The binder covers a surface made of a largely charged helix, the loop that follows it, and a more hydrophobic patch nearby. This surface belongs to an AsnC family transcriptional regulator from Chloroflexota, possibly a single domain of it.

Target: MSVKAFILITTKVGKSREVLSRLSEIDSIEAVDSVLGPYDIIAIARANDVNSIGDLVPSMIHPIDGVDRTTTCLSVQKD

Starting antibody Fv: VH: EVQLVQSGAEVKKPGASVKVSCKASGYTFTIFFLYWVRQAPGQGLEWIGEILPYSGKTNFNEKFKSRATLTVDTSTSTAYLELSSLRSEDTAVYYCARFGKGFYWGQGTLVTVSS VL: DIQMTQSPSSLSASVGDRVTITCKASQNIYLPLAWFQQKPGKAPKGLIYSASTLESGVPSRFSGSGSGTDFTLTISSLQPEDFATYYCQQGLTPPLTFGQGTKVEIK

Backbone model:
């Protein structure tokens, strides 16, 4: 059973397009959208377990040039 | 299915330019970086640069920055690498590639530079 | 620029042997490390992404490990079709650099 998370991302000024495209290259990121509001990008991640979601953010997302802050929201909704 | 189909082999003289095309299909062309990589005979893989078709943003290996130009035509989903001031050392197979959500490589384009 | 150094440059092994290839980054690249296989006259083929995740259709005898600066590709039981050159590639930041390659020859 897979685990789904919403990753809320702020980007550095002028970097949102590049960050969005880099996120699209990550296999466990099934969707990304530019948004209006307190965040710049919302990414939807899916992985086999919670630990894989937990590793994704520090290992694949935060190192992207232009990522400022992230907030991870695990989905509790049953499929 | 994702496909990257490149233009045919080229033979050039030193000092000339070459333009290699890469036609993409099977995915949203504008939102993935497209990479260019070359391989000289008997040598390893060498990253030339990348372009994001949505914005035209490019990043280059410094070795090629003064001679390489990357462009796209989003209406045809086609990317282009142009390399100028060719030398014999530029003889190589040139690949386009898209990474992320799979690995996709074009079939390669042999460019031969000889007098 | 981030340099990727592979070891060994070449090796010879017998069918059934365990083969290990290492890749060292000149600075921390966290996890975006890919492994490619290339046979003569063919475009490279992706094997592993994010250091340890197998690409679809890749035999389970291939595995990858590591993070940060030290990465390893392992073939648990070498098969005749594994005769190829293997490249690592860092996917963190441009220029996206490759290791110099490791040629695997079967005795």
């Amino acid at each position: 059973m897979s685990v789904k998370a919403f990753i809320l991302i702020t980007t550095k000024v002028g970097k949102s397009r590049e960050v969005l495209s880099r996120l699209s290259e990550i296999d466990s990121i099934e969707a990304v959208d530019s948004v209006l509001g307190p965040y710049d990008i919302i990414a939807i991640a899916r992985a086999n377990d919670v630990n894989s979601i937990g590793d994704l953010v520090p290992s694949m997302i935060h190192p992207i040039d232009g990522v400022d802050r992230t907030t991870t929201c695990l989905s509790v909704q049953k499929d | 299915e994702v496909q990257l189909v490149q233009s045919g082999a080229e033979v050039k003289k030193p000092g000339a330019s070459v333009k290699v095309s890469c036609k993409a299909s099977g995915y949203t062309f504008t939102i993935f970086f497209l990479y260019w990589v070359r391989q000289a005979p008997g040598q390893g893989l060498e990253w030339i640069g990348e372009i994001l078709p949505y914005s035209g943003k490019t990043n280059f290996n410094e070795k090629f920055k003064s001679r390489a130009t990357l462009t796209v035509d989003t209406s045809t989903s086609t990317a282009y690498l142009e390399l100028s001031s060719l030398r014999s050392e530029d003889t190589a197979v040139y690949y386009c590639a898209r990474f992320g959500k799979g690995f996709y490589w074009g079939q390669g384009t042999l460019v031969t530079v000889s007098s | 620029d981030i340099q990727m150094t592979q070891s060994p440059s070449s090796l010879s092994a017998s069918v059934g042997d365990r083969v290990t290839i290492t890749c060292k980054a000149s600075q921390n690249i966290y996890l975006p490390l890919a492994w490619f296989q290339q046979k003569p006259g063919k475009a490279p083929k992706g094997l592993i992404y994010s250091a340890s995740t197998l690409e679809s259709g890749v035999p389970s005898r291939f595995s990858g490990s590591g993070s940060g600066t030290d990465f390893t590709l392992t073939i648990s039981s070498l098969q005749p079709e594994d005769f190829a050159t293997y490249y690592c590639q860092q996917g963190l930041t441009p220029p996206l650099t490759f290791g110099q390659g490791t040629k695997v020859e079967i005795k």

Numbering is sequential along each chain, not by an antibody scheme. All structures and outcomes here are computed predictions, untested by experiment. Each mutant is built on and compared with the reference, the best design so far.

## Mutant 1

What does heavy-chain Phe33Tyr, in CDR-H1, do?

Result: It is predicted to be tolerated, and the reference stays. Either ring lies against target Ser21 and Arg22, and the added hydroxyl finds no partner on the target.

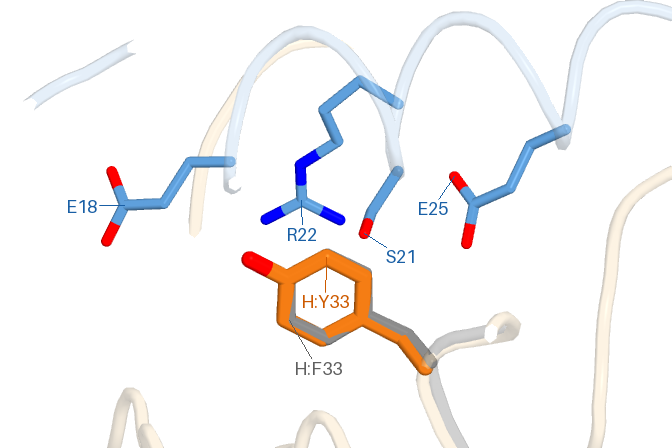
Heavy-chain Phe33Tyr near target Glu18, Ser21, Arg22 and Glu25, with the old side chain gray, the new one orange and target residues blue. These views use one predicted model apiece and draw its polar contacts as dashes; the text counts only contacts that most of the models share.

## Mutant 2

How do heavy-chain Leu52Ser, Lys57Asn and Lys101Tyr fare together?

Result: They are predicted to be severely damaging and are dropped. In the reference, Leu52 touches target Ser21, Lys57 touches Glu18, and Lys101 in CDR-H3 hydrogen-bonds to the backbone of target Ser24, Ile26 and Ile29. Tyrosine lacks the charged amine suited to backbone carbonyls, but the mutant cannot be placed reliably and no change can be singled out.

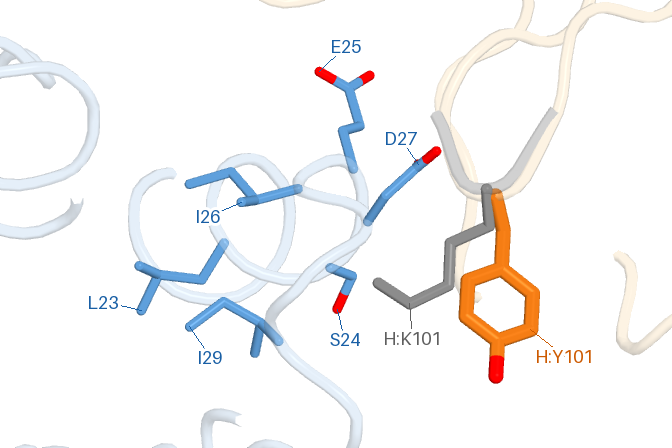
Heavy-chain Lys101Tyr, overlaid on the earlier pose, beside target Leu23 through Asp27 and Ile29.

## Mutant 3

What follows from heavy-chain Leu52Asp, in CDR-H2?

Result: The mutant is a poorer predicted binder, so Leu52 stays. Leucine rests against target Ser21, whereas aspartate leaves the binding mode uncertain. A shorter, charged side chain may be a poor substitute for that nonpolar contact.

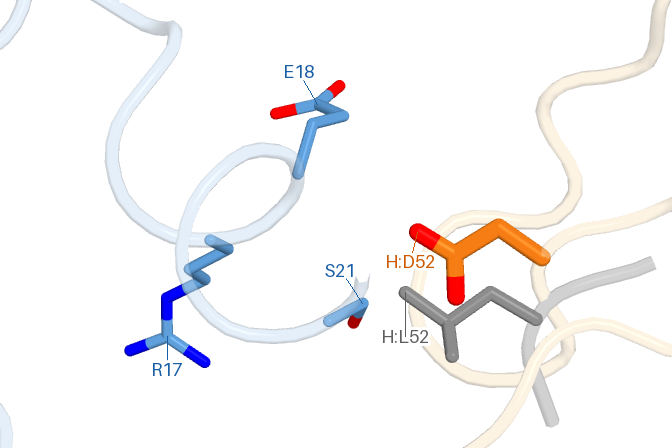
Heavy-chain Leu52Asp with target Arg17, Glu18 and Ser21.

## Mutant 4

How does heavy-chain Phe99Trp, in CDR-H3, compare?

Result: It outperforms in silico and becomes the reference. Both rings only graze target Glu25, so the contacts do not explain the gain.

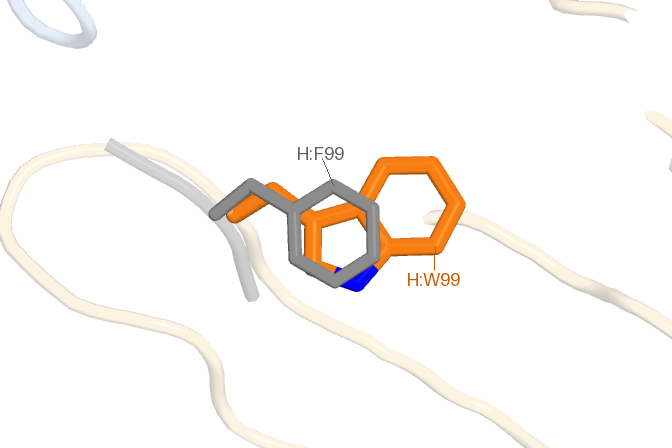
Heavy-chain Phe99Trp, with no target residue close enough to draw.

## Mutant 5

What is the effect of light-chain Tyr49Phe, in the framework?

Result: The prediction is essentially unchanged, and Tyr49 is retained. Phenylalanine gives up the hydrogen bond to target Asp27 but still lies against that residue, suggesting the hydroxyl adds little.

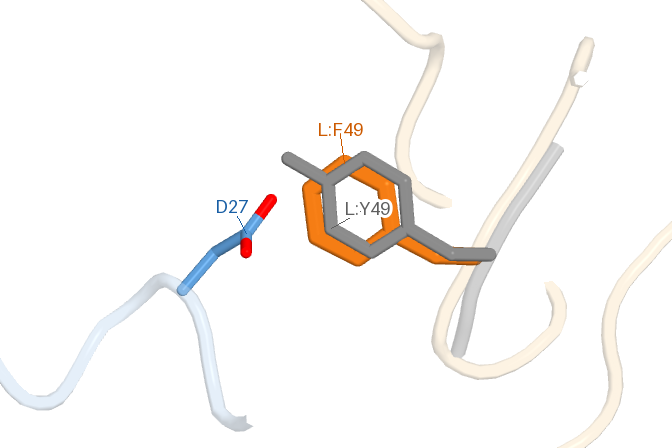
Light-chain Tyr49Phe with target Asp27.

## Mutant 6

What happens with light-chain Pro32Tyr, in CDR-L1?

Result: This is a far better predicted binder and the new reference. Proline simply touches target Met60. Tyrosine does so too and also hydrogen-bonds to its backbone, a pairing of aromatic surface and polar tip that probably suits this patch. Elsewhere, heavy-chain Leu52 gains contact with target Arg17 and Glu18, while the backbone of heavy-chain Lys101 loses its hydrogen bond to target Asp27.

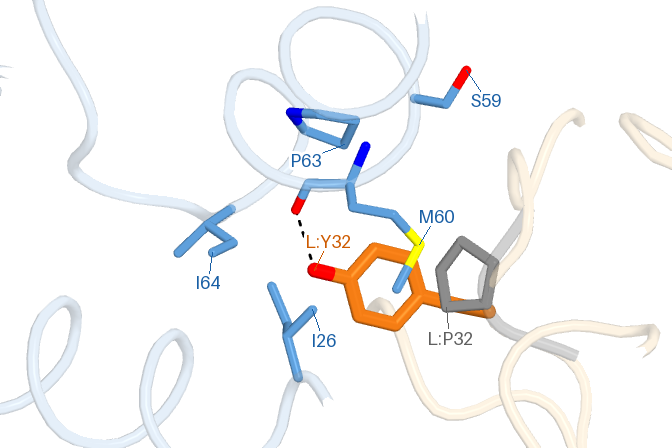
Light-chain Pro32Tyr with target Ile26, Ser59, Met60, Pro63 and Ile64.

## Mutant 7

How do light-chain Tyr30Arg, Tyr49Arg and Leu92Ile perform as a set?

Result: They underperform badly in silico and are discarded. Arg49 forms a salt bridge with target Asp27, and Ile92 keeps leucine's contact with target Pro63. Arg30 still meets target Ser59 but loses Pro63, which light-chain Tyr32 now touches. Removing aromatic rings may cost more than the salt bridge returns, though the changes are not tested separately.

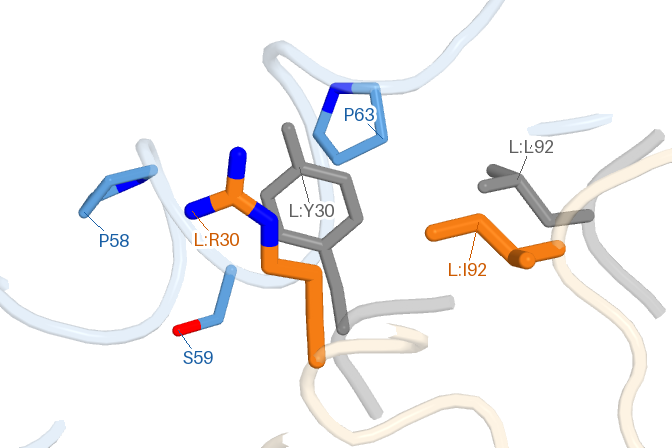
Light-chain Tyr30Arg and Leu92Ile with target Pro58, Ser59 and Pro63.

## Mutant 8

What comes of heavy-chain Glu50Arg, Ser55Asp and Lys57Gln, all in CDR-H2?

Result: The combination is predicted to be advantageous and is carried forward. Position 50 trades a salt bridge with target Arg22 for one with Glu18, despite bringing a positive charge near Arg22. Asp55 brushes target Arg17, where serine had no lasting contact, and Gln57 only skims Arg17 and Glu18, where lysine leaned on Glu18.

Target Arg22 loses a hydrogen bond to heavy-chain Tyr35 but bonds to the backbone of light-chain Gly91 and Leu92, and heavy-chain Leu52 leaves target Glu18. This exchange of partners may underlie the gain, which belongs to the set as a whole.

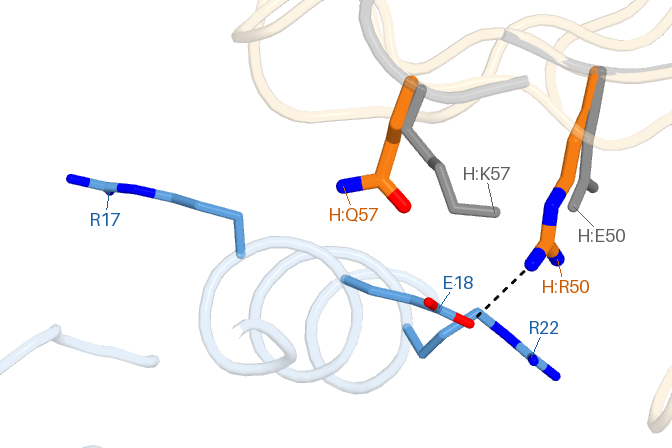
Heavy-chain Glu50Arg and Lys57Gln with target Arg17, Glu18 and Arg22.

## Mutant 9

What does heavy-chain Gly100His, in CDR-H3, do?

Result: It is expected to hurt greatly, so Gly100 stays. Glycine sits just within reach of target Glu25, and with histidine no dependable complex emerges. The loop may lack room for a side chain or need glycine's backbone flexibility.

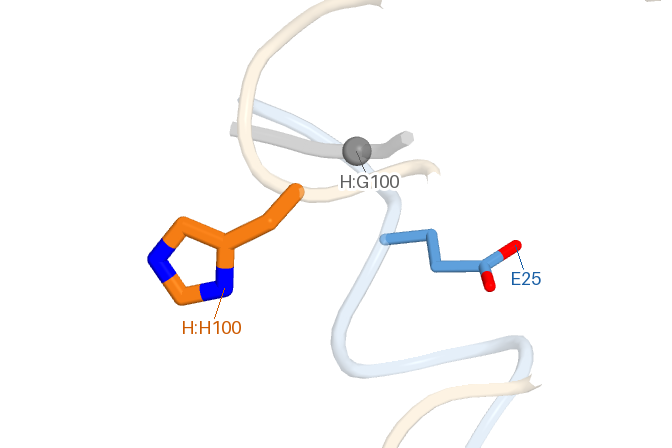
Heavy-chain Gly100His with target Glu25.

## Mutant 10

How does light-chain Ser50Met, in CDR-L2, fare?

Result: It underperforms in silico and is not kept. Methionine presses against target Met60, which serine only grazes. Heavy-chain Lys101 also shifts, exchanging its hydrogen bond to the backbone of target Ile26 for simple contact there and a backbone hydrogen bond with Glu25. The contacts offer no clear cause, but added hydrophobic contact does not guarantee a gain.

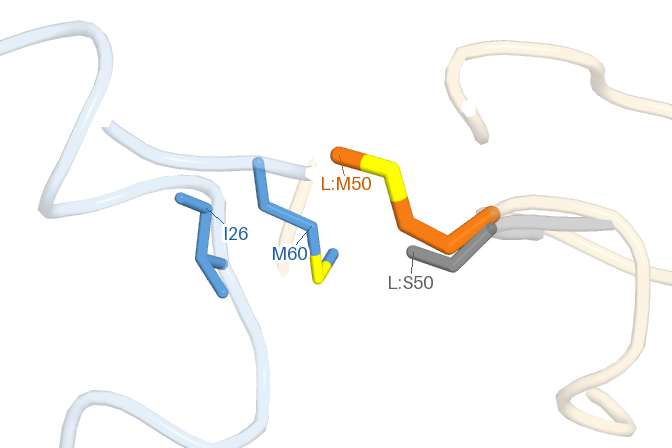
Light-chain Ser50Met with target Ile26 and Met60.

## Mutant 11

What is the joint effect of heavy-chain Ile31Met, Phe32Val and Gln57Asn?

Result: The mutant is a much poorer predicted binder, and the reference stands. Met31 preserves the backbone hydrogen bond to target Ser21, but Val32 loses phenylalanine's contact with Ser24, and Asn57 brushes only Glu18. Heavy-chain Lys101 also loses its hydrogen bonds to the backbone of target Ser24 and Ile26. The missing ring is a plausible contributor, though it is not isolated here.

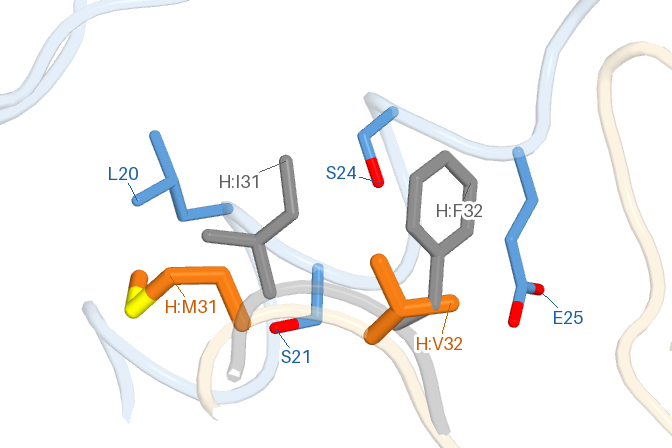
Heavy-chain Ile31Met and Phe32Val with target Leu20, Ser21, Ser24 and Glu25.

## Mutant 12

What follows from heavy-chain Tyr54Asp, in CDR-H2?

Result: It comes out about level in silico, and Tyr54 stays. Aspartate keeps the contact with target Arg17 and adds a salt bridge, while heavy-chain Asp55 settles against the same arginine. Heavy-chain Lys101 shifts as in mutant 10. The charge pair may merely make up for the lost ring.

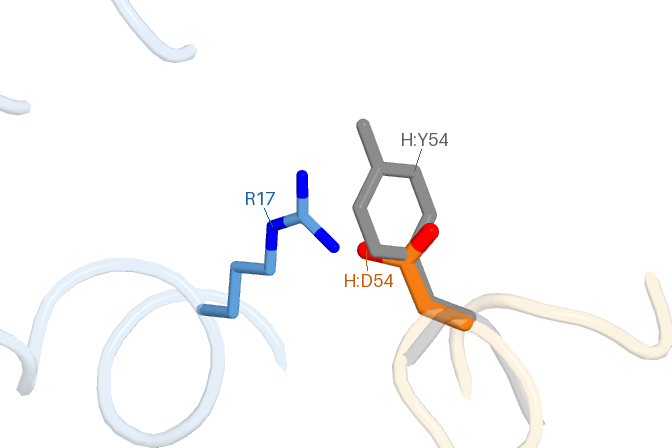
Heavy-chain Tyr54Asp with target Arg17.

## Mutant 13

How does heavy-chain Phe32Leu, in CDR-H1, compare?

Result: The change is expected to hurt and is left out. Leucine still touches target Ser24, so no lost contact accounts for the drop. Together with the valine in mutant 11, it suggests that a large, flat ring fits here or supports the loop better than an aliphatic side chain.

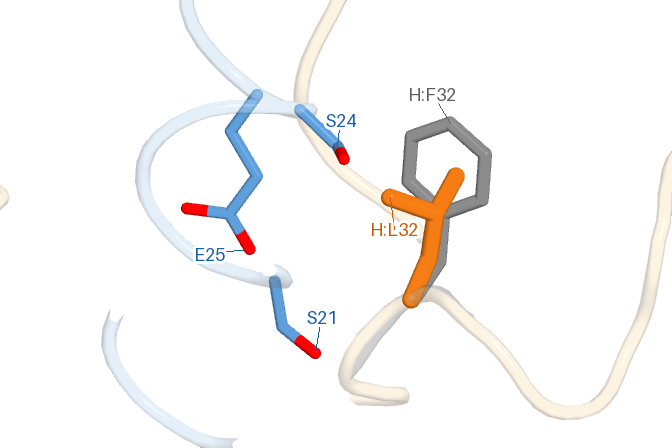
Heavy-chain Phe32Leu with target Ser21, Ser24 and Glu25.

## Mutant 14

What happens when heavy-chain Ile31Thr and Trp99His join light-chain Leu96Tyr?

Result: Together they are expected to help, giving a new reference. Thr31 keeps the backbone hydrogen bond to target Ser21, and His99 sits against Glu25 more closely than tryptophan did. Tyr96, in CDR-L3, hydrogen-bonds to target Arg22, where leucine had no stable contact.

Heavy-chain Lys101 gives up hydrogen bonds to the backbone of target Ser24 and Ile26 but nestles against Glu25 and Ile26, and light-chain Thr53 reaches target Asp27. Polar rings plausibly suit this charged helix, although no single change can claim the credit.

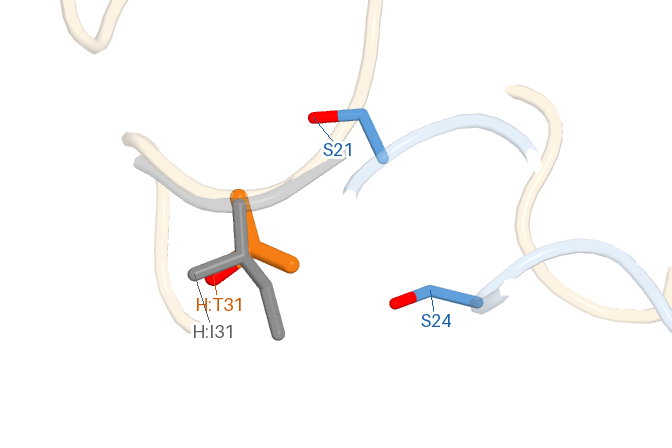
Heavy-chain Ile31Thr with target Ser21 and Ser24.

## Mutant 15

What is the effect of light-chain Tyr32Pro, in CDR-L1?

Result: It is predicted to be highly damaging, and Tyr32 remains. Proline cannot supply tyrosine's hydrogen bond to the backbone of target Met60, and the complex is no longer placed with confidence. This agrees with mutant 6 in a different background.

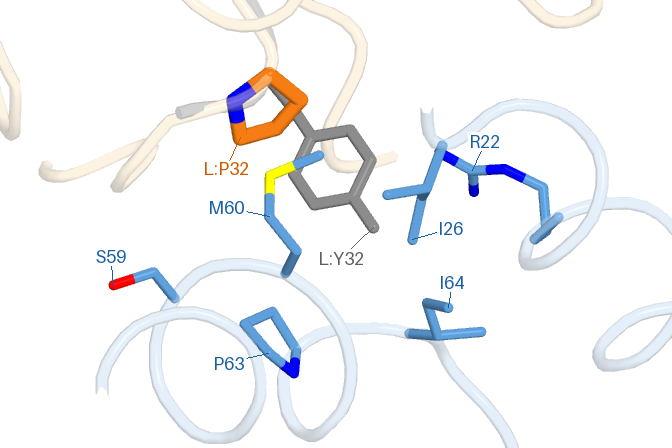
Light-chain Tyr32Pro, overlaid on the earlier pose, with target Arg22, Ile26, Ser59, Met60, Pro63 and Ile64.

## The design and its target

Mutant 14 is the best overall, a far better predicted binder than the start, with a confidently modelled interface. It carries heavy-chain Ile31Thr, Glu50Arg, Ser55Asp, Lys57Gln and Phe99His, plus light-chain Pro32Tyr and Leu96Tyr.

Final design: VH: EVQLVQSGAEVKKPGASVKVSCKASGYTFTTFFLYWVRQAPGQGLEWIGRILPYDGQTNFNEKFKSRATLTVDTSTSTAYLELSSLRSEDTAVYYCARHGKGFYWGQGTLVTVSS VL: DIQMTQSPSSLSASVGDRVTITCKASQNIYLYLAWFQQKPGKAPKGLIYSASTLESGVPSRFSGSGSGTDFTLTISSLQPEDFATYYCQQGLTPPYTFGQGTKVEIK

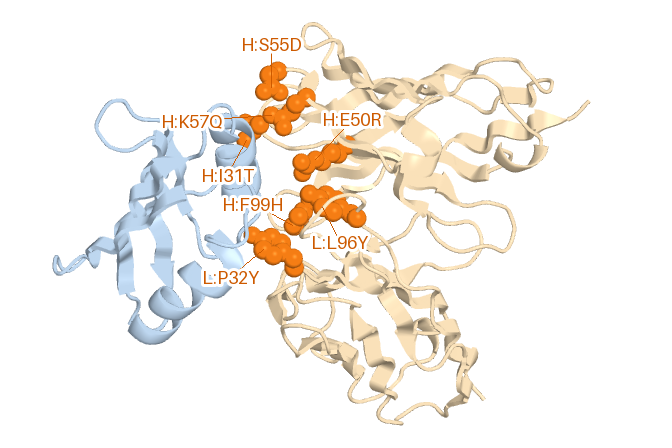
The final complex, with the target pale blue, the binder pale orange and side chains that differ from the start as orange spheres.

The predictions most clearly favor tyrosine at light-chain 32, covering target Met60 and bonding to its backbone. Light-chain Tyr30, Leu31 and Leu92 complete the largely nonpolar cover over target Ser59, Met60 and Pro63.

Along the charged helix, they favor phenylalanine at heavy-chain 32, an aromatic ring at 33 and leucine at 52. Polar partners also feature, though each arrived in a group: heavy-chain Arg50 for target Glu18, heavy-chain His99 for target Glu25, and light-chain Tyr96 for target Arg22. At the following loop, heavy-chain Lys101 reaches the target backbone and light-chain 49 accepts tyrosine or phenylalanine.

The predictions argue against bulk at heavy-chain 100 or light-chain 50, aspartate at heavy-chain 52, aliphatic replacements at heavy-chain 32, and proline at light-chain 32. Trading an aromatic ring for a salt bridge brings no predicted gain in either mutant that does so.